Student: The target is a helix-turn-helix transcriptional regulator from Halomonas: MSPRLLTEKQAAEYTGYRPTTFRQSRWTGQLGGHPAPKSIKIGRAVRYDRAELDAWIERITKLGASK

The starting nanobody, numbered sequentially along its chain, is: QVQLVESGGGLVQAGGSLRLSCAASGRTDSIETTGWFRQAQGKEREFVATIEWSDGITYYTNSVKGRFTISRDDATNTVYLQMNSLKPEDTAIYYCAALFYDDDDDDEPSPEFEYWGQGTQVTVSS

A model of the two together, with the target as the first chain:
Amino acid sequence: MSPRLLTEKQAAEYTGYRPTTFRQSRWTGQLGGHPAPKSIKIGRAVRYDRAELDAWIERITKLGASK
Amino acid sequence: QVQLVESGGGLVQAGGSLRLSCAASGRTDSIETTGWFRQAQGKEREFVATIEWSDGITYYTNSVKGRFTISRDDATNTVYLQMNSLKPEDTAIYYCAALFYDDDDDDEPSPEFEYWGQGTQVTVSS
Repeated sequence: MSPRLLTEKQAAEYTGYRPTTFRQSRWTGQLGGHPAPKSIKIGRAVRYDRAELDAWIERITKLGASK
Repeated sequence: QVQLVESGGGLVQAGGSLRLSCAASGRTDSIETTGWFRQAQGKEREFVATIEWSDGITYYTNSVKGRFTISRDDATNTVYLQMNSLKPEDTAIYYCAALFYDDDDDDEPSPEFEYWGQGTQVTVSS
């Protein structure tokens, strides 16, 4: 079963990016030329809600289709 | 546990160049990423450039692409920012910062840059 809150490594795999590429989006605000998906800070851990990642994927695929 | 010391700032004419240095000392074996951030008077600190220590991959904010180059000398643990074609808008205090792997969670880096230098002033006159 896939977790609801993904680690940075899991979120990168889920979206098809390297973990380090996904990580940089937290300070650049950009991922793949689009606004980065939101992250959640839990203590010293960074997590990504799978629903947020799904919404992000939908946004970028619609933009890519328009171009 | 890590100390970052910036140098190379100063006053330069528009169109000129400067090279900033950031020397890292202490427990440098756990650094994941080093980068440069800047803060202009009356503005929030902003990302400029970062370099990943494991693979050398670099990222730049859009306003400096093609003009600034970040690099690392592995032998001296020093990160450089070569700034060419400088503009008055580049005037700011430039900070070196490091993102660390958490010793308690070997595979998960810190959520934010934890180590910062004192800053070095870059002033570009028109």

All structures here come from a model, and the effects on binding are predicted from them rather than measured.

What does L99Q do in the binder's CDR3?

Tutor: The starting design cannot be placed reliably on the target, so L99 has no assigned partners. The mutant is predicted to bind more weakly. Its placement is also uncertain, leaving no contacts to explain the drop.

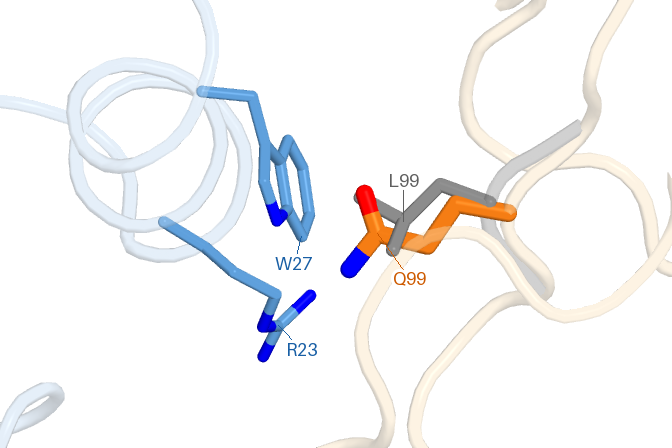
L99Q near target R23 and W27, with the old binder overlaid on the new pose, the old side chain gray, the new one orange and target residues blue. These views use one predicted model apiece and draw its polar contacts as dashes; a bond that most other predictions lack is treated as absent in the text.

Student: What about I57S, in CDR2?

Tutor: The partners of I57 are likewise unknown, and predicted binding is about unchanged. The serine hydrogen-bonds to target R18, which an isoleucine side chain cannot do, but the starting design remains the parent.

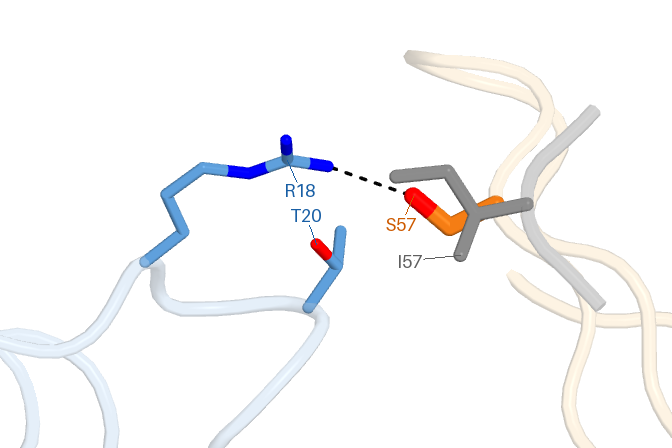
I57S beside target R18 and T20.

Student: And Y59R/L99R/D102I/E108I, across CDR2 and CDR3?

Tutor: None of the old residues has dependable contacts. By the model, this mutant is less likely to bind. It has no settled position either, so I cannot single out an edit or blame the shift toward positive charge.

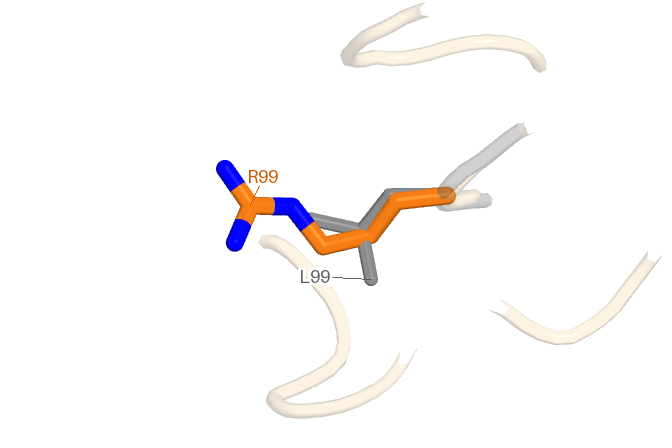
L99R, with the old binder overlaid on the new pose and no target residue close enough to draw.

Student: How does L99I fare?

Tutor: Again, L99 has no defined contacts. The edit is predicted to be tolerated, without a gain, and is not kept. The interface stays unresolved, though swapping hydrophobic side chains of equal size plausibly changes little.

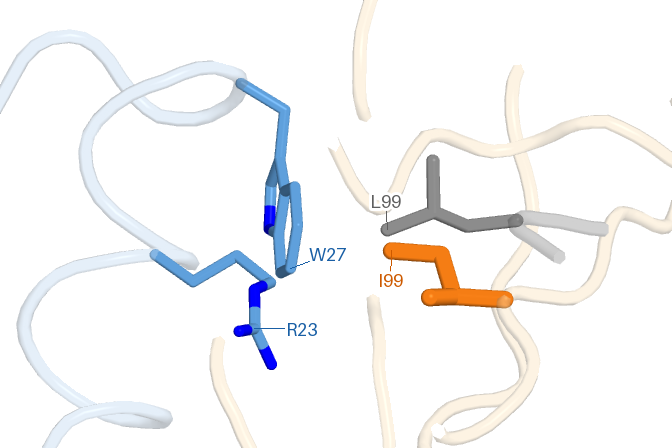
L99I with target R23 and W27.

Student: What happens with P111Y, in CDR3?

Tutor: P111 has no reliable partners in the parent. The mutant is predicted to bind far more tightly and becomes the new parent. Y111 lies against target S39, I40, K41 and V46, while its backbone hydrogen-bonds to target R26 and to the backbone of R44. The large ring probably supplies a packing anchor. Replacing proline also frees a backbone NH to donate a hydrogen bond, which may help the loop settle.

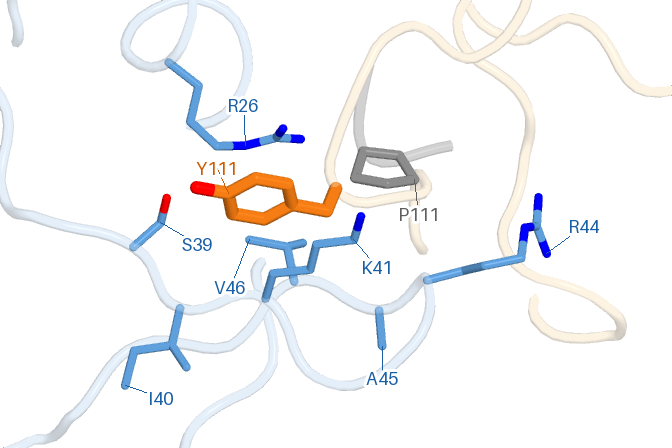
P111Y among target R26, S39, I40, K41, R44 and V46.

Student: What does I57Y/Y111D do to that parent?

Tutor: Binder I57 only grazes target T20, whereas Y111 makes the contacts just described. The pair is predicted to be severely damaging, and the model can no longer place the binder with confidence. Losing the aromatic ring at 111 is the likely cause, although I57Y may contribute.

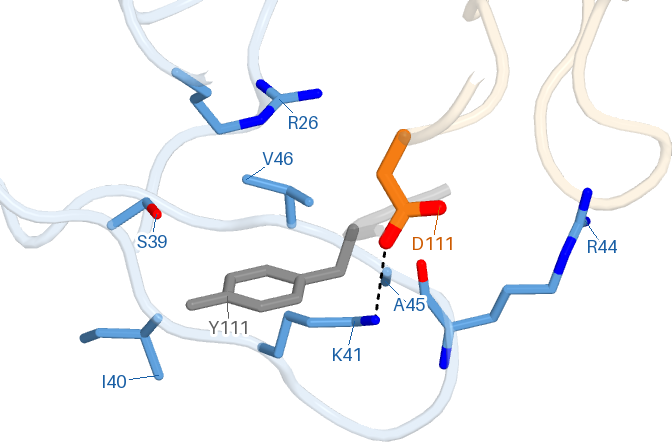
Y111D with target R26, S39, I40, K41, R44 and V46.

Student: And S110G/Y111V?

Tutor: Both old residues hydrogen-bond through their backbones to target R26, and Y111 also covers the patch around target I40 and V46. Much weaker binding is predicted, with no dependable arrangement of the complex. Valine may be too small to stand in for tyrosine, and glycine may loosen the loop, but their effects are not separated.

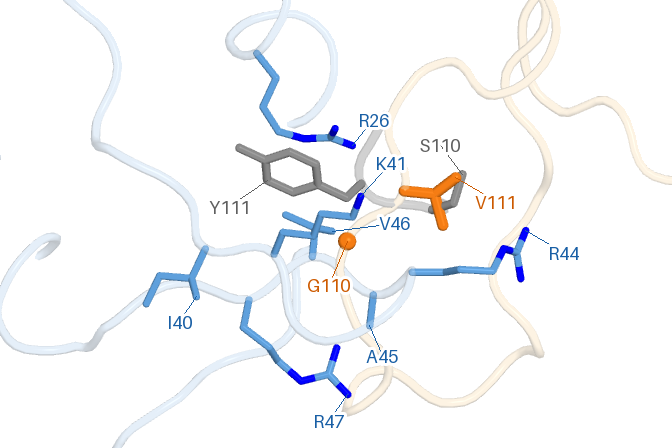
S110G/Y111V overlaid on the parent's pose, near target R26, I40, K41, R44 and V46.

Student: What about Y59F, in CDR2?

Tutor: Y59 rests against Q24 on a target helix. The mutant is predicted to bind about as well as the parent, which stays. F59 meets target Q24 and also T20, suggesting that the tyrosine hydroxyl adds little here.

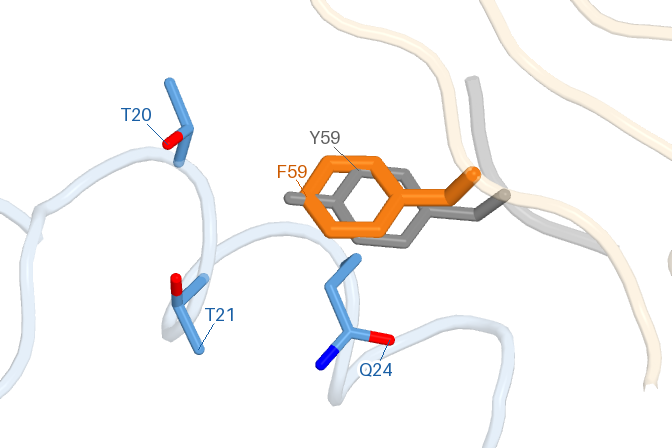
Y59F beside target T20, T21 and Q24.

Student: How does E52A/E108R compare?

Tutor: Binder E52 touches target T20. Binder E108 lies against target T7 and E8 and hydrogen-bonds to the backbone of E8 and K9, despite sitting near the negative charge of E8. The edits are predicted to be neutral overall and are not kept.

A52 has no steady contact, and R108 meets another like charge, target R47. Binder D55 gains a salt bridge to target R18 and a hydrogen bond to T20, while binder F37, D102 and P109 lose packing. These gains and losses may cancel.

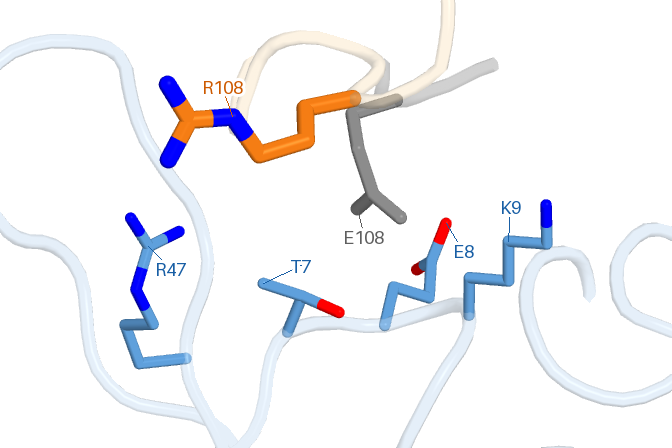
E108R with target T7, E8, K9 and R47.

Student: What comes of L99Y/Y101L/D107Y/E108N, all in CDR3?

Tutor: In the parent, L99 packs against target W27, Y101 brushes target R44, D107 skims target K9 and R23, and E108 engages target T7 through K9. This mutant is far less likely to bind, by the model, and has no trustworthy placement. Crowding at W27 or disturbing the hydrogen bonds of E108 could be responsible, but no edit is isolated.

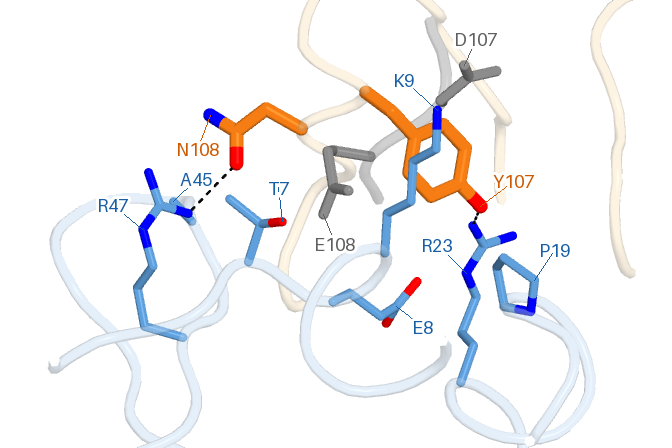
D107Y/E108N near target T7, E8, K9 and R23.

Student: And D55S/L99E/D107P/F113T?

Tutor: Binder D55 and D107 make only glancing contacts, while L99 and F113 both lean on target W27. Predicted binding falls sharply, and the interface becomes uncertain. A plausible reason is that the tryptophan's two hydrophobic partners become a charged residue and a small polar one. Proline could also distort CDR3.

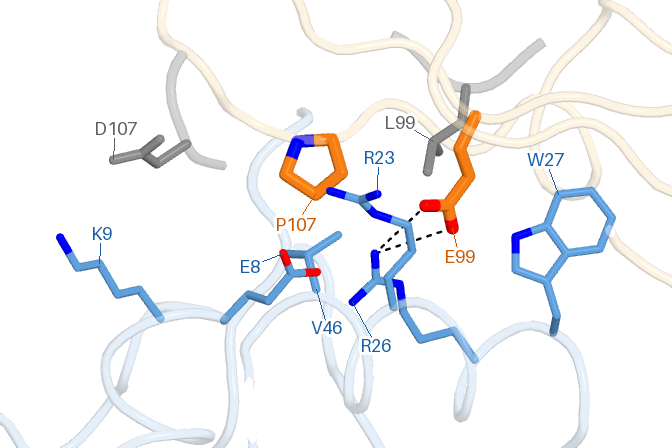
L99E/D107P with target E8, K9, R23, R26 and W27.

Student: What does Y59E/S110L do?

Tutor: Y59 contacts target Q24, and the backbone of S110 bonds to target R26. Together the edits are predicted to be advantageous, and this mutant becomes the parent. E59 touches target Q24 and T28, while L110 keeps the backbone bond and adds packing against target R44. Arginine has a hydrocarbon stretch that suits leucine. The added contacts may outweigh packing lost by binder F37 and D102, though neither edit can take the credit alone.

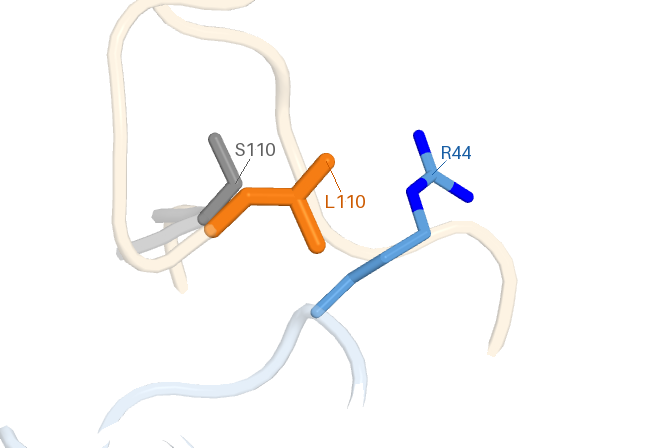
S110L beside target R44.

Student: What about I57S on this parent?

Tutor: Here I57 sits against target T20. The mutant is predicted to bind more tightly and is carried forward. S57 hydrogen-bonds to target R18, and binder D55 gains a salt bridge with R18, plus a hydrogen bond and packing with T20. The smaller, polar serine may let CDR2 settle against this polar patch. The same edit is neutral in the starting design, so its benefit probably depends on an already anchored binder.

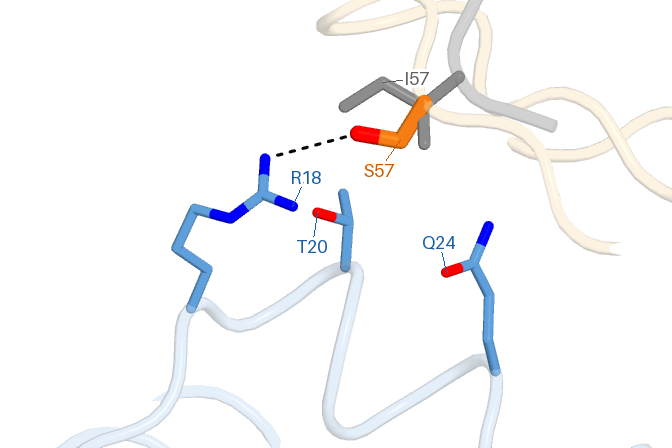
I57S with target R18, T20 and Q24.

Student: How does T58A/P109G turn out?

Tutor: T58, in CDR2, hardly reaches target Q24, while P109, in CDR3, packs against target E8 and R23. The pair is predicted to be damaging, so the parent stays. A58 still grazes Q24, and G109 only brushes target V46. Binder T50 gains a hydrogen bond to Q24, but binder E32 now sits near the like-charged target E8. That repulsion and the lost proline packing may explain the decline.

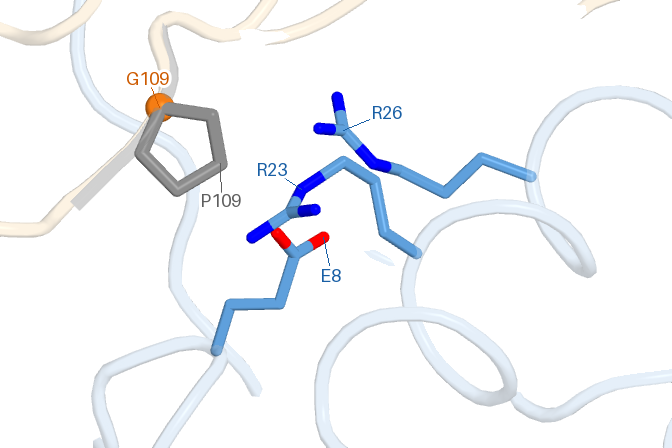
P109G near target E8, R23 and R26.

Student: And E32I/T58A/F100L/P109G?

Tutor: E32, in CDR1, has packing and a salt bridge with target R23. F100 has no steady target contact, and T58 and P109 start as before. By the model, this mutant is more likely to bind, and it becomes the parent.

I32 keeps the packing against R23, L100 still lacks a steady partner, and A58 and G109 touch the target only lightly. Binder T50, S57 and the backbone of E59 gain hydrogen bonds to target Q24, while target W27 loses packing from binder T33 and a hydrogen bond from T50. Since T58A/P109G alone is unfavorable, E32I, F100L or both make the difference. Removing the negative charge near target E8 is a reasonable guess at why.

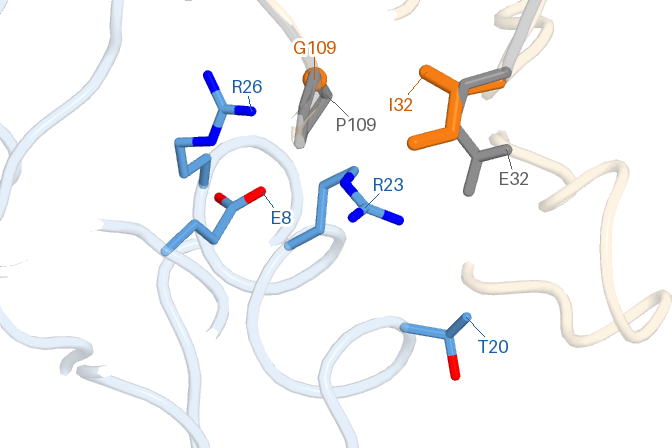
E32I/P109G with target E8, T20, R23 and R26.

Student: What does S54K do, in CDR2?

Tutor: S54 makes faint contact with target T20. The mutant is predicted to bind more weakly and is set aside. K54 finds no stable partner, binder E52 loses packing with target Q24, and binder D55 loses its hydrogen bond and packing with T20. A long, positive side chain may unsettle the loop beside this arginine-bearing surface.

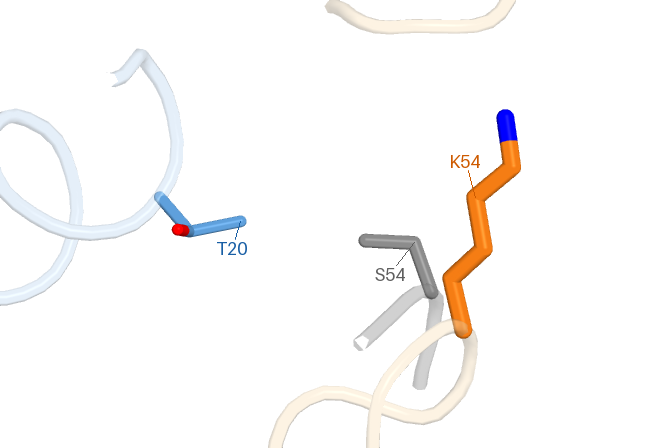
S54K beside target T20.

Student: Which design comes out best overall?

Tutor: The one carrying E32I/I57S/T58A/Y59E/F100L/P109G/S110L/P111Y. It is predicted to bind far more tightly than the starting design, with a confidently modelled interface. Its sequence is: QVQLVESGGGLVQAGGSLRLSCAASGRTDSIITTGWFRQAQGKEREFVATIEWSDGSAEYTNSVKGRFTISRDDATNTVYLQMNSLKPEDTAIYYCAALLYDDDDDDEGLYEFEYWGQGTQVTVSS

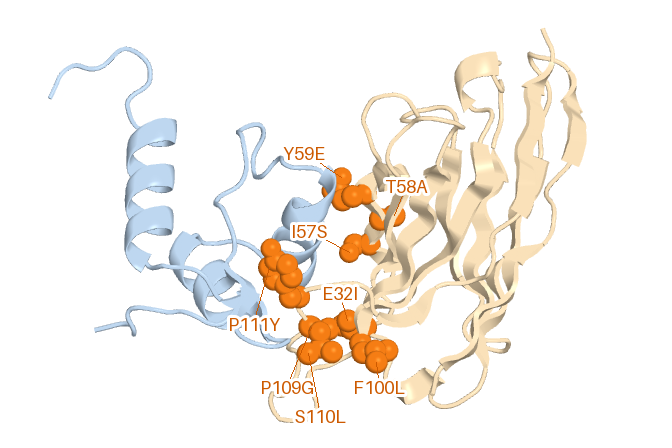
The whole final complex, with the target pale blue, the binder pale orange and side chains that differ from the start as orange spheres.

Student: So what does this target want from a binder?

Tutor: The predictions favor a CDR3 anchored by a large aromatic residue at 111, where tyrosine covers target S39 through K41 and V46. The backbone at 110 and 111 bonds to target R26, and leucine at 110 suits target R44. They also favor hydrophobic side chains around target W27, supplied by L99, F113 and framework F47, with I32 against target R23.

In CDR2, they favor small polar or acidic residues: T50, S57 and E59 at target Q24, and D55 at target T20. Binder E52, E112 and E114 form salt bridges with target R23, K41 and R44, respectively, and E108 bonds to target T7 through K9, though none of these glutamates is tested alone.

The modelled results argue against proline, aspartate or valine at 111, polar or charged residues at 99, lysine at 54, and glycine at 109 while E32 remains. Several of those warnings rest on combined edits, so the clearest predicted preference is for tyrosine at 111.